Mutating an antibody Fv against the cysteine protease Prp

The target, ribosomal processing cysteine protease Prp from Oscillospiraceae: MIKARFCRQNGQVVQFRCSGHAGYADRGQDIVCAAVTSAVQMTANALTECAHLPAVVTATEGEIAIEYTGGGKTAQILFDSLHLQLTLLMQDHPKHIQVTDTEV

The starting Fv: VH: EVQLVESGGGLVQPGGSLRLSCAASGFTLSNSVIHWVRQAPGKGLEWVAVVMPSEDYTNYADSVKGRFTISADTSKNTAYLQMNSLRAEDTAVYYCSRFKSHSYAGIGYWGQGTLVTVSS VL: DIQMTQSPSSLSASVGDRVTITCRASQDIFNLLAWYQQKPGKAPKLLIYSATTLDSGVPSRFSGSRSGTDFTLTISSLQPEDFATYYCQQAGNDSSGYTFGQGTKVEIK

Predicted starting complex, target first:
């Protein structure tokens, strides 16, 4: 199961983390993994290469994180887009992806 | 070659005003994150303000909020710091600076600094 | 507000020594920390950004690490040109600004 976590400060997304697969992949898990990877990569590239925001993208132990705490509206639009995409994916594949939100 | 050149520093009385300029060359200001950072004589670095021209966004340290205004004129590739109601504790070298390339946090480019002295 | 507590405030070391400087953030700042070197009369120079990434042209004897809210700058073998003041800076919360540590003056014996 893929776990996607959105962390917020004062209603603003400041960290996204995405991890997990079971190490066994059926066709449903492979399709969901590919869709998540594409959406996360598009979001990371949009933040850093297109919007030129100083977001930090890291990969550790099968986890990818995107961190941004700066001002402006563009990062939140991109994070909201990712959140919507993954939420819709979770509705279609509830056994393969979980999306959670945390206020810090 | 990326360059940031500050100007407009000088001697001013308490309560006075001063406008600092930061002329940028070798890069487009509109796609950059520009900071002002100051250093009082013999003291450490203090962040003052940020402007993100493409985001129409500014923010300030609490110590200067309401007195200082950061801005950018992208047609002149120049950032500004308007300093009003100056106090003795505003005496410092003021650096204009830019975040290192678009993918990273950290200030990779610094001007030479301009001295502001607030004294009777 | 995010406070950055940097230690020590000063140190003296010999050429070839391993030097360690620490910064502690008062709250989680993720990897959003940079280290700078400043020599007298000069603007600061970026050494490390994103907590662990060495800036281009910075010697490999410099390294950065993170453990939770504790960040470390290490100089593995101190050189004469490393006499300077070192600062950390956080970007963990824009509303708290982009605050610096107090600085660490490194003196060569």
């Amino acid at each position: 199961m893929i776990k996607a976590r959105f962390c917020r400060q004062n209603g603003q997304v400041v960290q996204f983390r995405c991890s997990g697969h079971a190490g066994y992949a059926d066709r449903g898990q492979d399709i969901v993994c590919a869709a998540v990877t594409s959406a996360v990569q598009m979001t990371a590239n949009a933040l850093t290469e297109c919007a030129h925001l100083p977001a930090v993208v890291t990969a550790t132990e099968g986890e990818i994180a995107i961190e941004y705490t700066g001002g402006g509206k563009t990062a939140q639009i991109l994070f909201d887009s990712l959140h919507l995409q993954l939420t819709l994916l979770m509705q279609d594949h509830p056994k393969h992806i979980q999306v959670t939100d945390t206020e810090v | 070659e990326v360059q940031l050149v500050e100007s407009g520093g000088g001697l001013v009385q308490p309560g006075g005003s001063l406008r600092l300029s930061c002329a940028a060359s070798g890069f487009t200001l509109s796609n950059s994150v520009i900071h002002w950072v100051r250093q009082a004589p013999g003291k450490g670095l203090e962040w003052v303000a940020v402007v993100m021209p493409s985001e129409d966004y500014t923010n300030y340290a609490d110590s200067v909020k309401g007195r200082f205004t950061i801005s950018a004129d992208t047609s002149k590739n120049t950032a500004y710091l308007q300093m009003n109601s100056l106090r003795a504790e505003d005496t410092a070298v003021y650096y204009c600076s830019r975040f290192k390339s678009h993918s990273y946090a950290g200030i990779g480019y610094w001007g030479q600094g301009t001295l502001v002295t607030v004294s009777s | 507000d995010i406070q950055m507590t940097q230690s020590p405030s000063s140190l003296s070391a010999s050429v070839g020594d391993r030097v360690t400087i620490t910064c502690r953030a008062s709250q989680d700042i993720f990897n959003l920390l940079a280290w700078y070197q400043q020599k007298p009369g000069k603007a600061p120079k970026l050494l490390i950004y994103s907590a662990t990434t060495l800036d281009s042209g910075v010697p490999s004897r410099f390294s950065g690490s993170r453990s939770g809210t504790d960040f470390t700058l290490t100089i593995s073998s101190l050189q004469p040109e490393d006499f300077a003041t070192y600062y950390c800076q956080q970007a963990g919360n824009d509303s708290s600004g982009y605050t610096f540590g107090q600085g660490t003056k490194v003196e060569i014996k």

Antibody residues carry the prefix HC (heavy chain) or LC (light chain) and are numbered sequentially along each chain; unprefixed residues belong to the target. All structures and binding outcomes here come from computation, not experiment.

The site centres on two target loops, His52 to Pro54 and Thr69 to Gly72. The heavy chain covers the first and reaches across the second to the helix beginning at Lys73. The light chain meets Thr69 and the strands carrying Val14, Val56 and Glu67. The starting Fv is the first incumbent, the design from which each mutant is made and against which it is judged.

1. HC S103R replaces a serine that grazes Thr48, Glu49 and Ala55, and LC G92R a glycine that grazes Gln9 and Thr69. The binder bearing both is predicted to underperform the incumbent by a wide margin. It cannot be placed reliably on the target, so no contacts explain the loss.

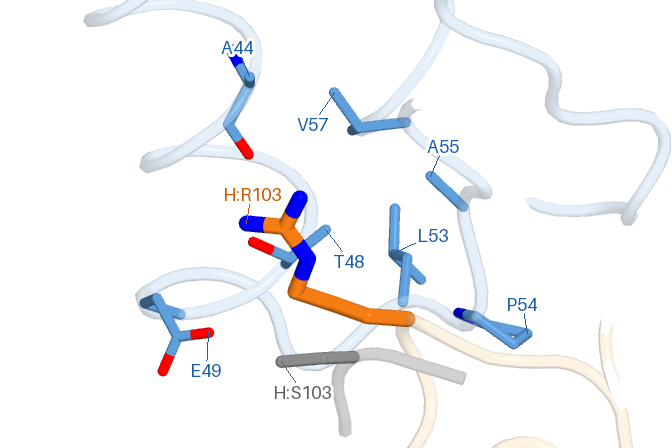
HC S103R, overlaid on the earlier pose near Thr48, Glu49 and Ala55, with the old side chain gray, the new one orange and target residues blue. In every panel, a dashed line is a polar contact in that particular model; the text follows the consensus of the predictions, so the two can differ.

2. HC S103R and LC G92R are joined by HC M52L, whose methionine lightly touches Leu53, Tyr68 and Gly71. This mutant is modelled as much the stronger binder and becomes the incumbent. HC Leu52 packs against Pro54, HC Arg103 hydrogen-bonds to Thr48 and forms a salt bridge with Glu49, and LC Arg92 hydrogen-bonds to Gln9. HC His102 gains hydrogen bonds, while LC Asp94 releases Thr69 and Gly70. Only the leucine distinguishes this mutant from the first, so it is decisive in this background, perhaps by seating the heavy chain where the arginines can reach their partners.

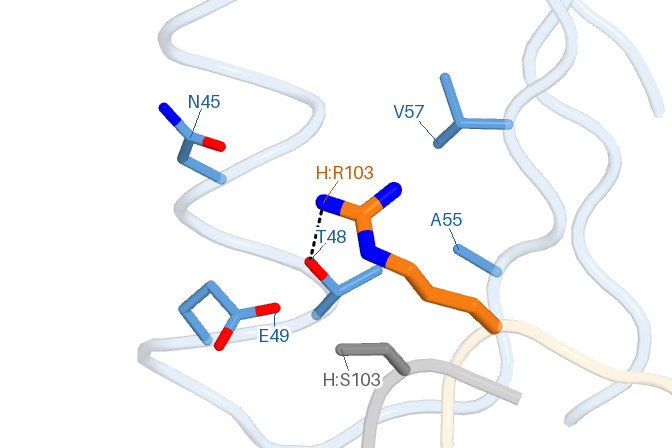
HC S103R with Thr48, Glu49 and Ala55.

3. HC L52D, HC H102L and LC Y98W come together. HC Leu52 rests on Pro54, HC His102 hydrogen-bonds to the backbones of His52 and Ala55, and LC Tyr98 to that of Thr69. Once the mutations are introduced, predicted binding becomes far weaker, with no dependable pose. Burying a carboxylate against proline is plausibly costly, but the three effects cannot be separated.

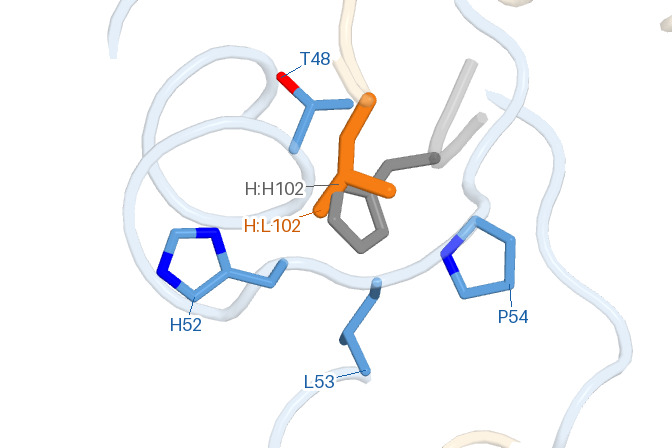
HC H102L with Thr48, His52, Leu53 and Pro54.

4. HC H102L is paired with LC R92G, replacing the histidine beside His52 and the arginine bonded to Gln9. The binder bearing them is computed to fall far below the incumbent. Its placement is uncertain; losing the Gln9 bond may contribute, though neither mutation is tested alone.

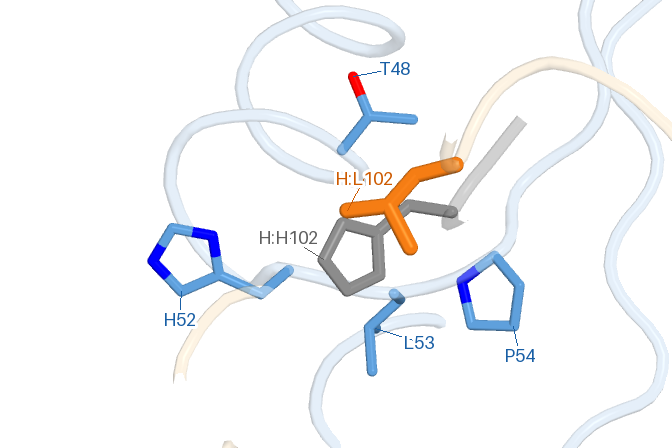
HC H102L beside Thr48 and the stretch from His52 to Pro54.

5. HC F99Y adds a hydroxyl to a ring lying on Pro54, and HC R103F replaces the arginine engaging Thr48 and Glu49. The mutant is predicted to be much the weaker binder, and no convincing complex emerges. Phenylalanine cannot supply the arginine's hydrogen bonds, and the hydroxyl may suit a nonpolar contact poorly.

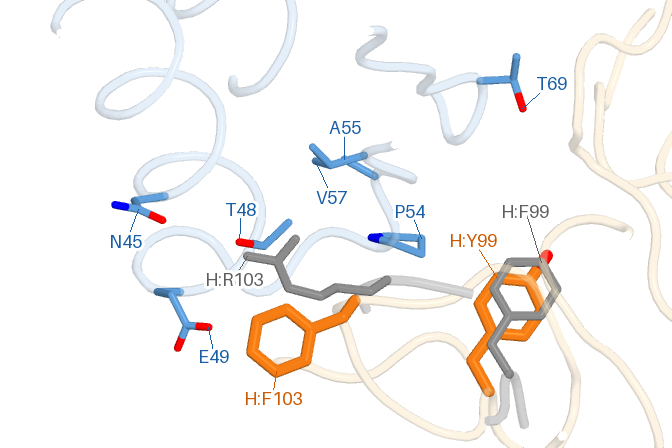
HC R103F and HC F99Y with Thr48, Glu49 and Pro54.

6. HC E55D shortens a glutamate that hydrogen-bonds to Lys73 and Thr74, while HC H102K and LC Y98W alter partners of His52 and Thr69. With these in place, modelled binding weakens sharply and the pose is unresolved. A carboxylate suits the exposed backbone amides at the start of a helix, and aspartate may be too short to reach them, although either companion could be responsible.

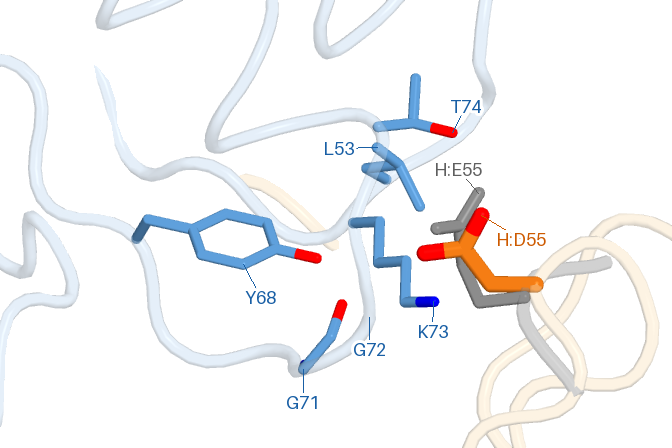
HC E55D, overlaid on the earlier pose near Gly72, Lys73 and Thr74.

7. HC N31H and HC F99Q change residues lying against His52 and Pro54; LC Q27F changes one with no lasting target contact. The binder bearing all three is expected to underperform the incumbent greatly. No reliable pose shows why, but trading an aromatic ring for an amide may sacrifice packing on the proline.

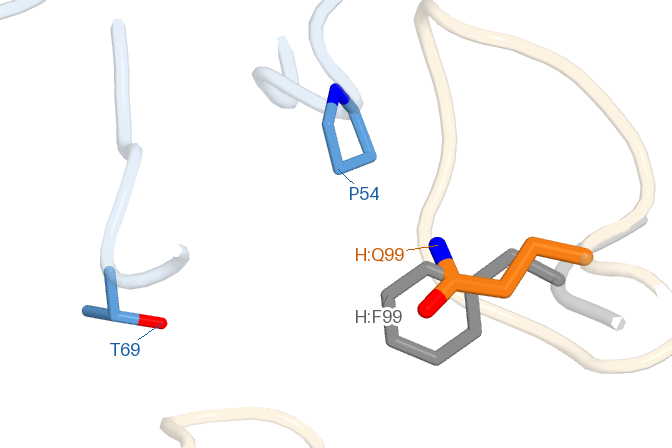
HC F99Q with Pro54 and Thr69.

8. HC N31G removes a side chain touching His52, HC R103E reverses the charge facing Glu49, and LC D94P replaces an aspartate that just brushes Gln9. This mutant is computed to be far the weaker binder and has no settled placement. Repulsion from Glu49 is one possible cause, and altered loop flexibility from glycine or proline is another.

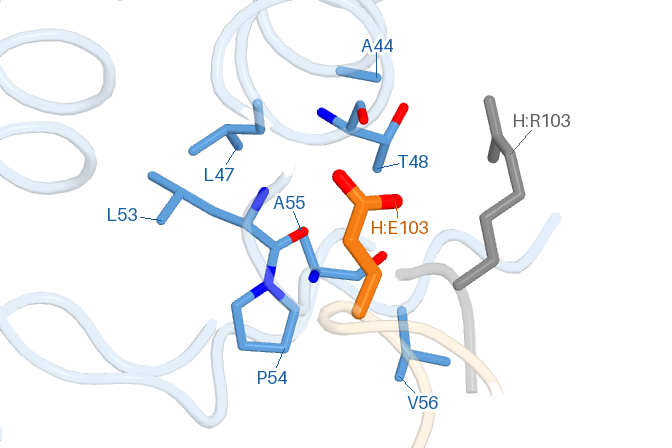
HC R103E, overlaid on the earlier pose near Ala44, Thr48 and Ala55.

9. HC F99Y and HC H102W enlarge the residues on Pro54 and His52, and LC A91S alters one whose backbone bonds to Thr69. Once they are introduced, predicted affinity drops steeply. The geometry is uncertain, so crowding around the His52 loop remains a conjecture.

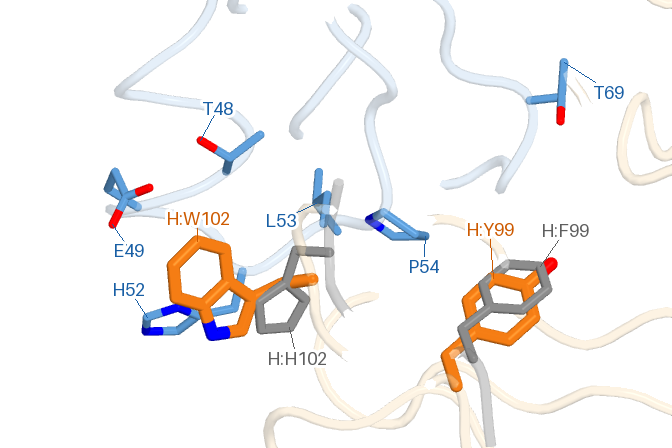
HC H102W and HC F99Y with Thr48, His52 and Pro54.

10. HC L52E replaces the leucine on Pro54, and HC Y104F a tyrosine in marginal contact with Val56. The binder bearing this pair is predicted to trail the incumbent badly, and its pose is undefined. Both acids tried at HC position 52 accompany large losses, suggesting that this contact needs a nonpolar side chain.

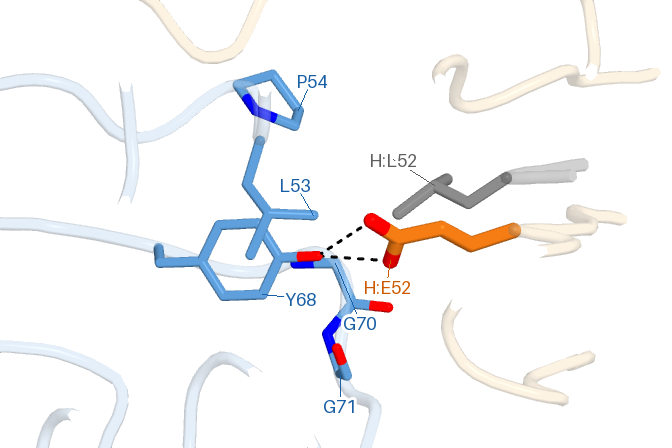
HC L52E with Leu53, Pro54 and Gly70.

11. HC F99V shrinks the side chain on Pro54, and LC N93Q lengthens an amide bonded to the Thr69 backbone. The mutant is modelled as much the weaker binder, without a trustworthy pose. Valine may fall short of the proline, or glutamine may overshoot its partner.

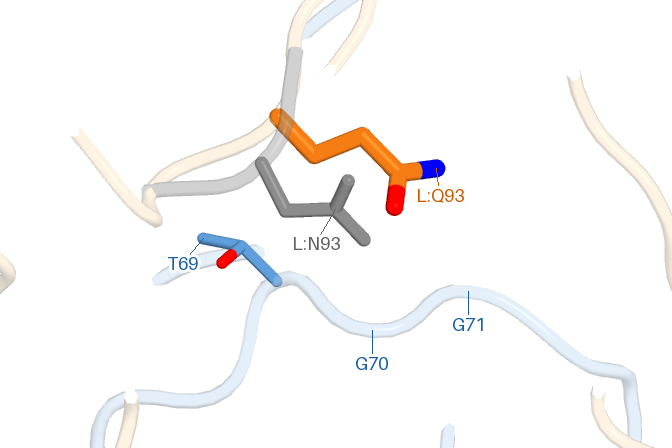
LC N93Q with Thr69, Gly70 and Gly71.

12. HC Y104F, LC A91L and LC R92G change residues that respectively graze Val56, bond through the backbone to Thr69, and bond to Gln9. With them, expected binding becomes far weaker, and the complex is unresolved. The result echoes mutant 4, which also lacks LC Arg92, but leucine's bulk could matter too.

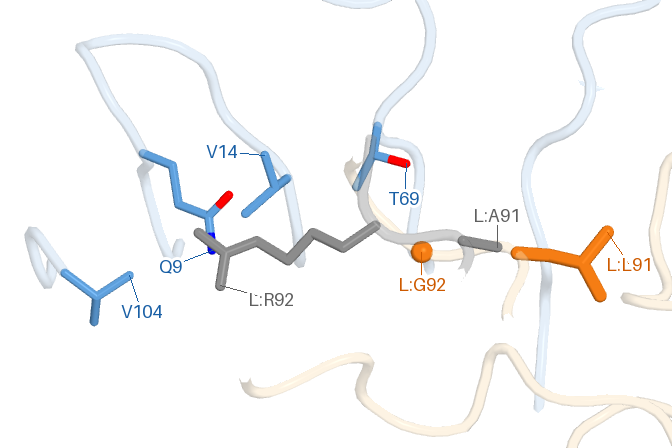
LC R92G and LC A91L with Gln9, Val14 and Thr69.

13. HC N31S and HC H102L replace two residues that lie against His52. The binder bearing them is predicted to outperform the incumbent, and it takes over. HC Ser31 still touches His52, while HC Leu102 keeps the backbone bond to Ala55 and packs across Thr48, His52, Leu53 and Pro54. HC Ser54 gains hydrogen bonds to the backbones of Ala51 and His52; HC Arg103 gains one to the Ala44 backbone but loses its salt bridge. Broader nonpolar packing plausibly helps. Yet HC H102L also appears in mutants 3 and 4, so its value seems to depend on its companions, and neither mutation earns sole credit.

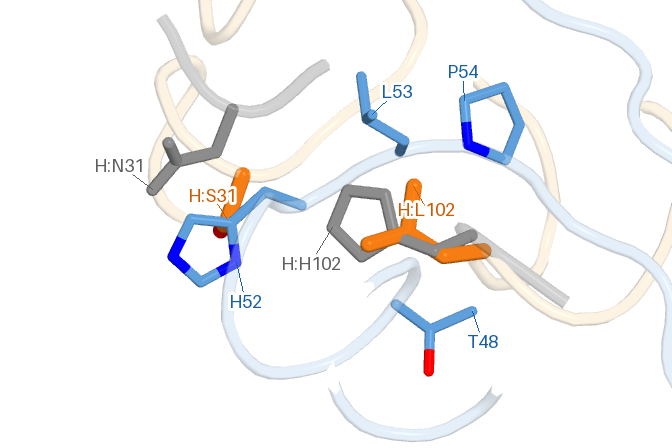
HC H102L and HC N31S with Thr48, His52, Leu53 and Pro54.

14. HC S54K replaces the serine bonded to Ala51 and His52, and LC R92F the arginine bonded to Gln9. This mutant is computed to be far the weaker binder and cannot be positioned with confidence. Phenylalanine offers no side-chain hydrogen bond, and lysine is probably too long for the serine's role.

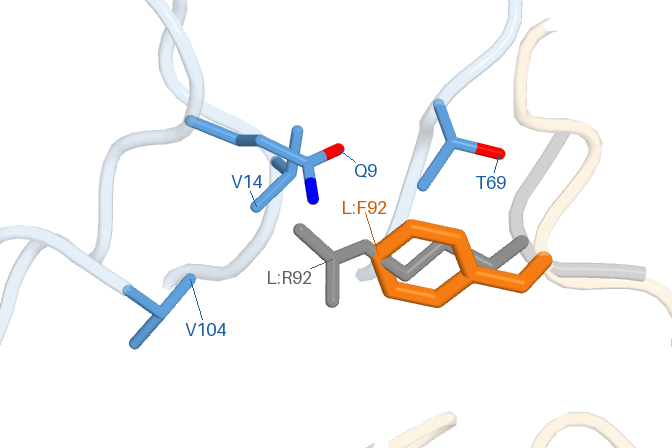
LC R92F with Gln9, Val14 and Thr69.

15. HC S54I changes the same serine, HC F99Y the ring on Pro54, and HC A105Q an alanine skimming Val56 and Thr69. Once these are introduced, predicted binding becomes much weaker. HC Ile54 loses both hydrogen bonds, HC Ser31 leaves His52, and HC Leu102 leaves Thr48 and Leu53. HC Tyr99 stays on Pro54, HC Gln105 bonds to the Pro54 backbone and touches Val56, and the Glu49 salt bridge returns. These gains apparently cannot offset a looser fit around His52.

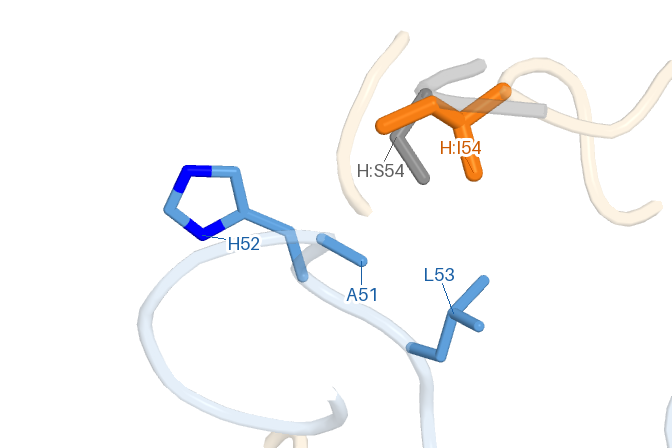
HC S54I with Ala51, His52 and Leu53.

16. HC L52Y enlarges the residue on Pro54 and Gly70, and HC Y57S removes a ring lying on Gly71. The binder bearing both is modelled to underperform the incumbent substantially, with no credible pose. Tyrosine may overfill the leucine's space, while serine may leave the glycine-rich loop uncovered.

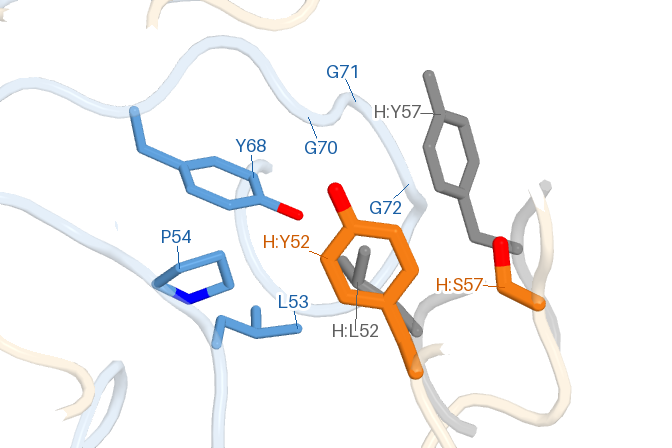
HC L52Y and HC Y57S with Pro54, Gly70 and Gly71.

The best design is mutant 13, carrying HC N31S, HC M52L, HC H102L, HC S103R and LC G92R. It is predicted to bind far better than the starting Fv, and its interface is modelled with moderate confidence.

Its sequence: VH: EVQLVESGGGLVQPGGSLRLSCAASGFTLSSSVIHWVRQAPGKGLEWVAVVLPSEDYTNYADSVKGRFTISADTSKNTAYLQMNSLRAEDTAVYYCSRFKSLRYAGIGYWGQGTLVTVSS VL: DIQMTQSPSSLSASVGDRVTITCRASQDIFNLLAWYQQKPGKAPKLLIYSATTLDSGVPSRFSGSRSGTDFTLTISSLQPEDFATYYCQQARNDSSGYTFGQGTKVEIK

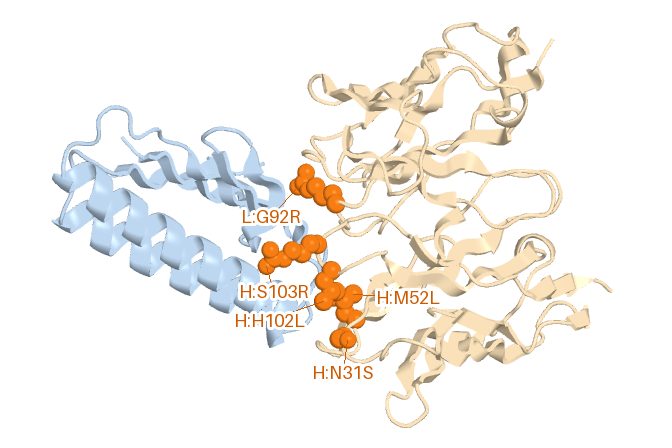
The final complex, with the target pale blue, the binder pale orange and side chains that differ from the start as orange spheres.

The predictions favor a nonpolar cluster around Pro54, made of HC Val33, HC Leu52, HC Phe99 and HC Leu102. The evidence is most direct for HC Leu52; the other preferences rest on contacts and combined mutations. Beside His52 they favor small residues, HC Ser31 for packing and HC Ser54 for bonding to the target backbone. HC Glu55 supplies a carboxylate at the start of the Lys73 helix, and aromatic rings at HC Tyr57 and LC Phe30 cover Gly71 and the strands.

They also favor long hydrogen-bond donors, HC Arg103 toward Ala44, Asn45 and Thr48 and LC Arg92 toward Gln9, while the Glu49 salt bridge appears dispensable. LC Ala91, LC Asn93 and LC Tyr98 hold Thr69 through hydrogen bonds and seem best retained. The predictions disfavor designs with an acid or tyrosine at HC position 52, a bulky residue at HC position 54, or a replacement for HC Phe99 or either arginine.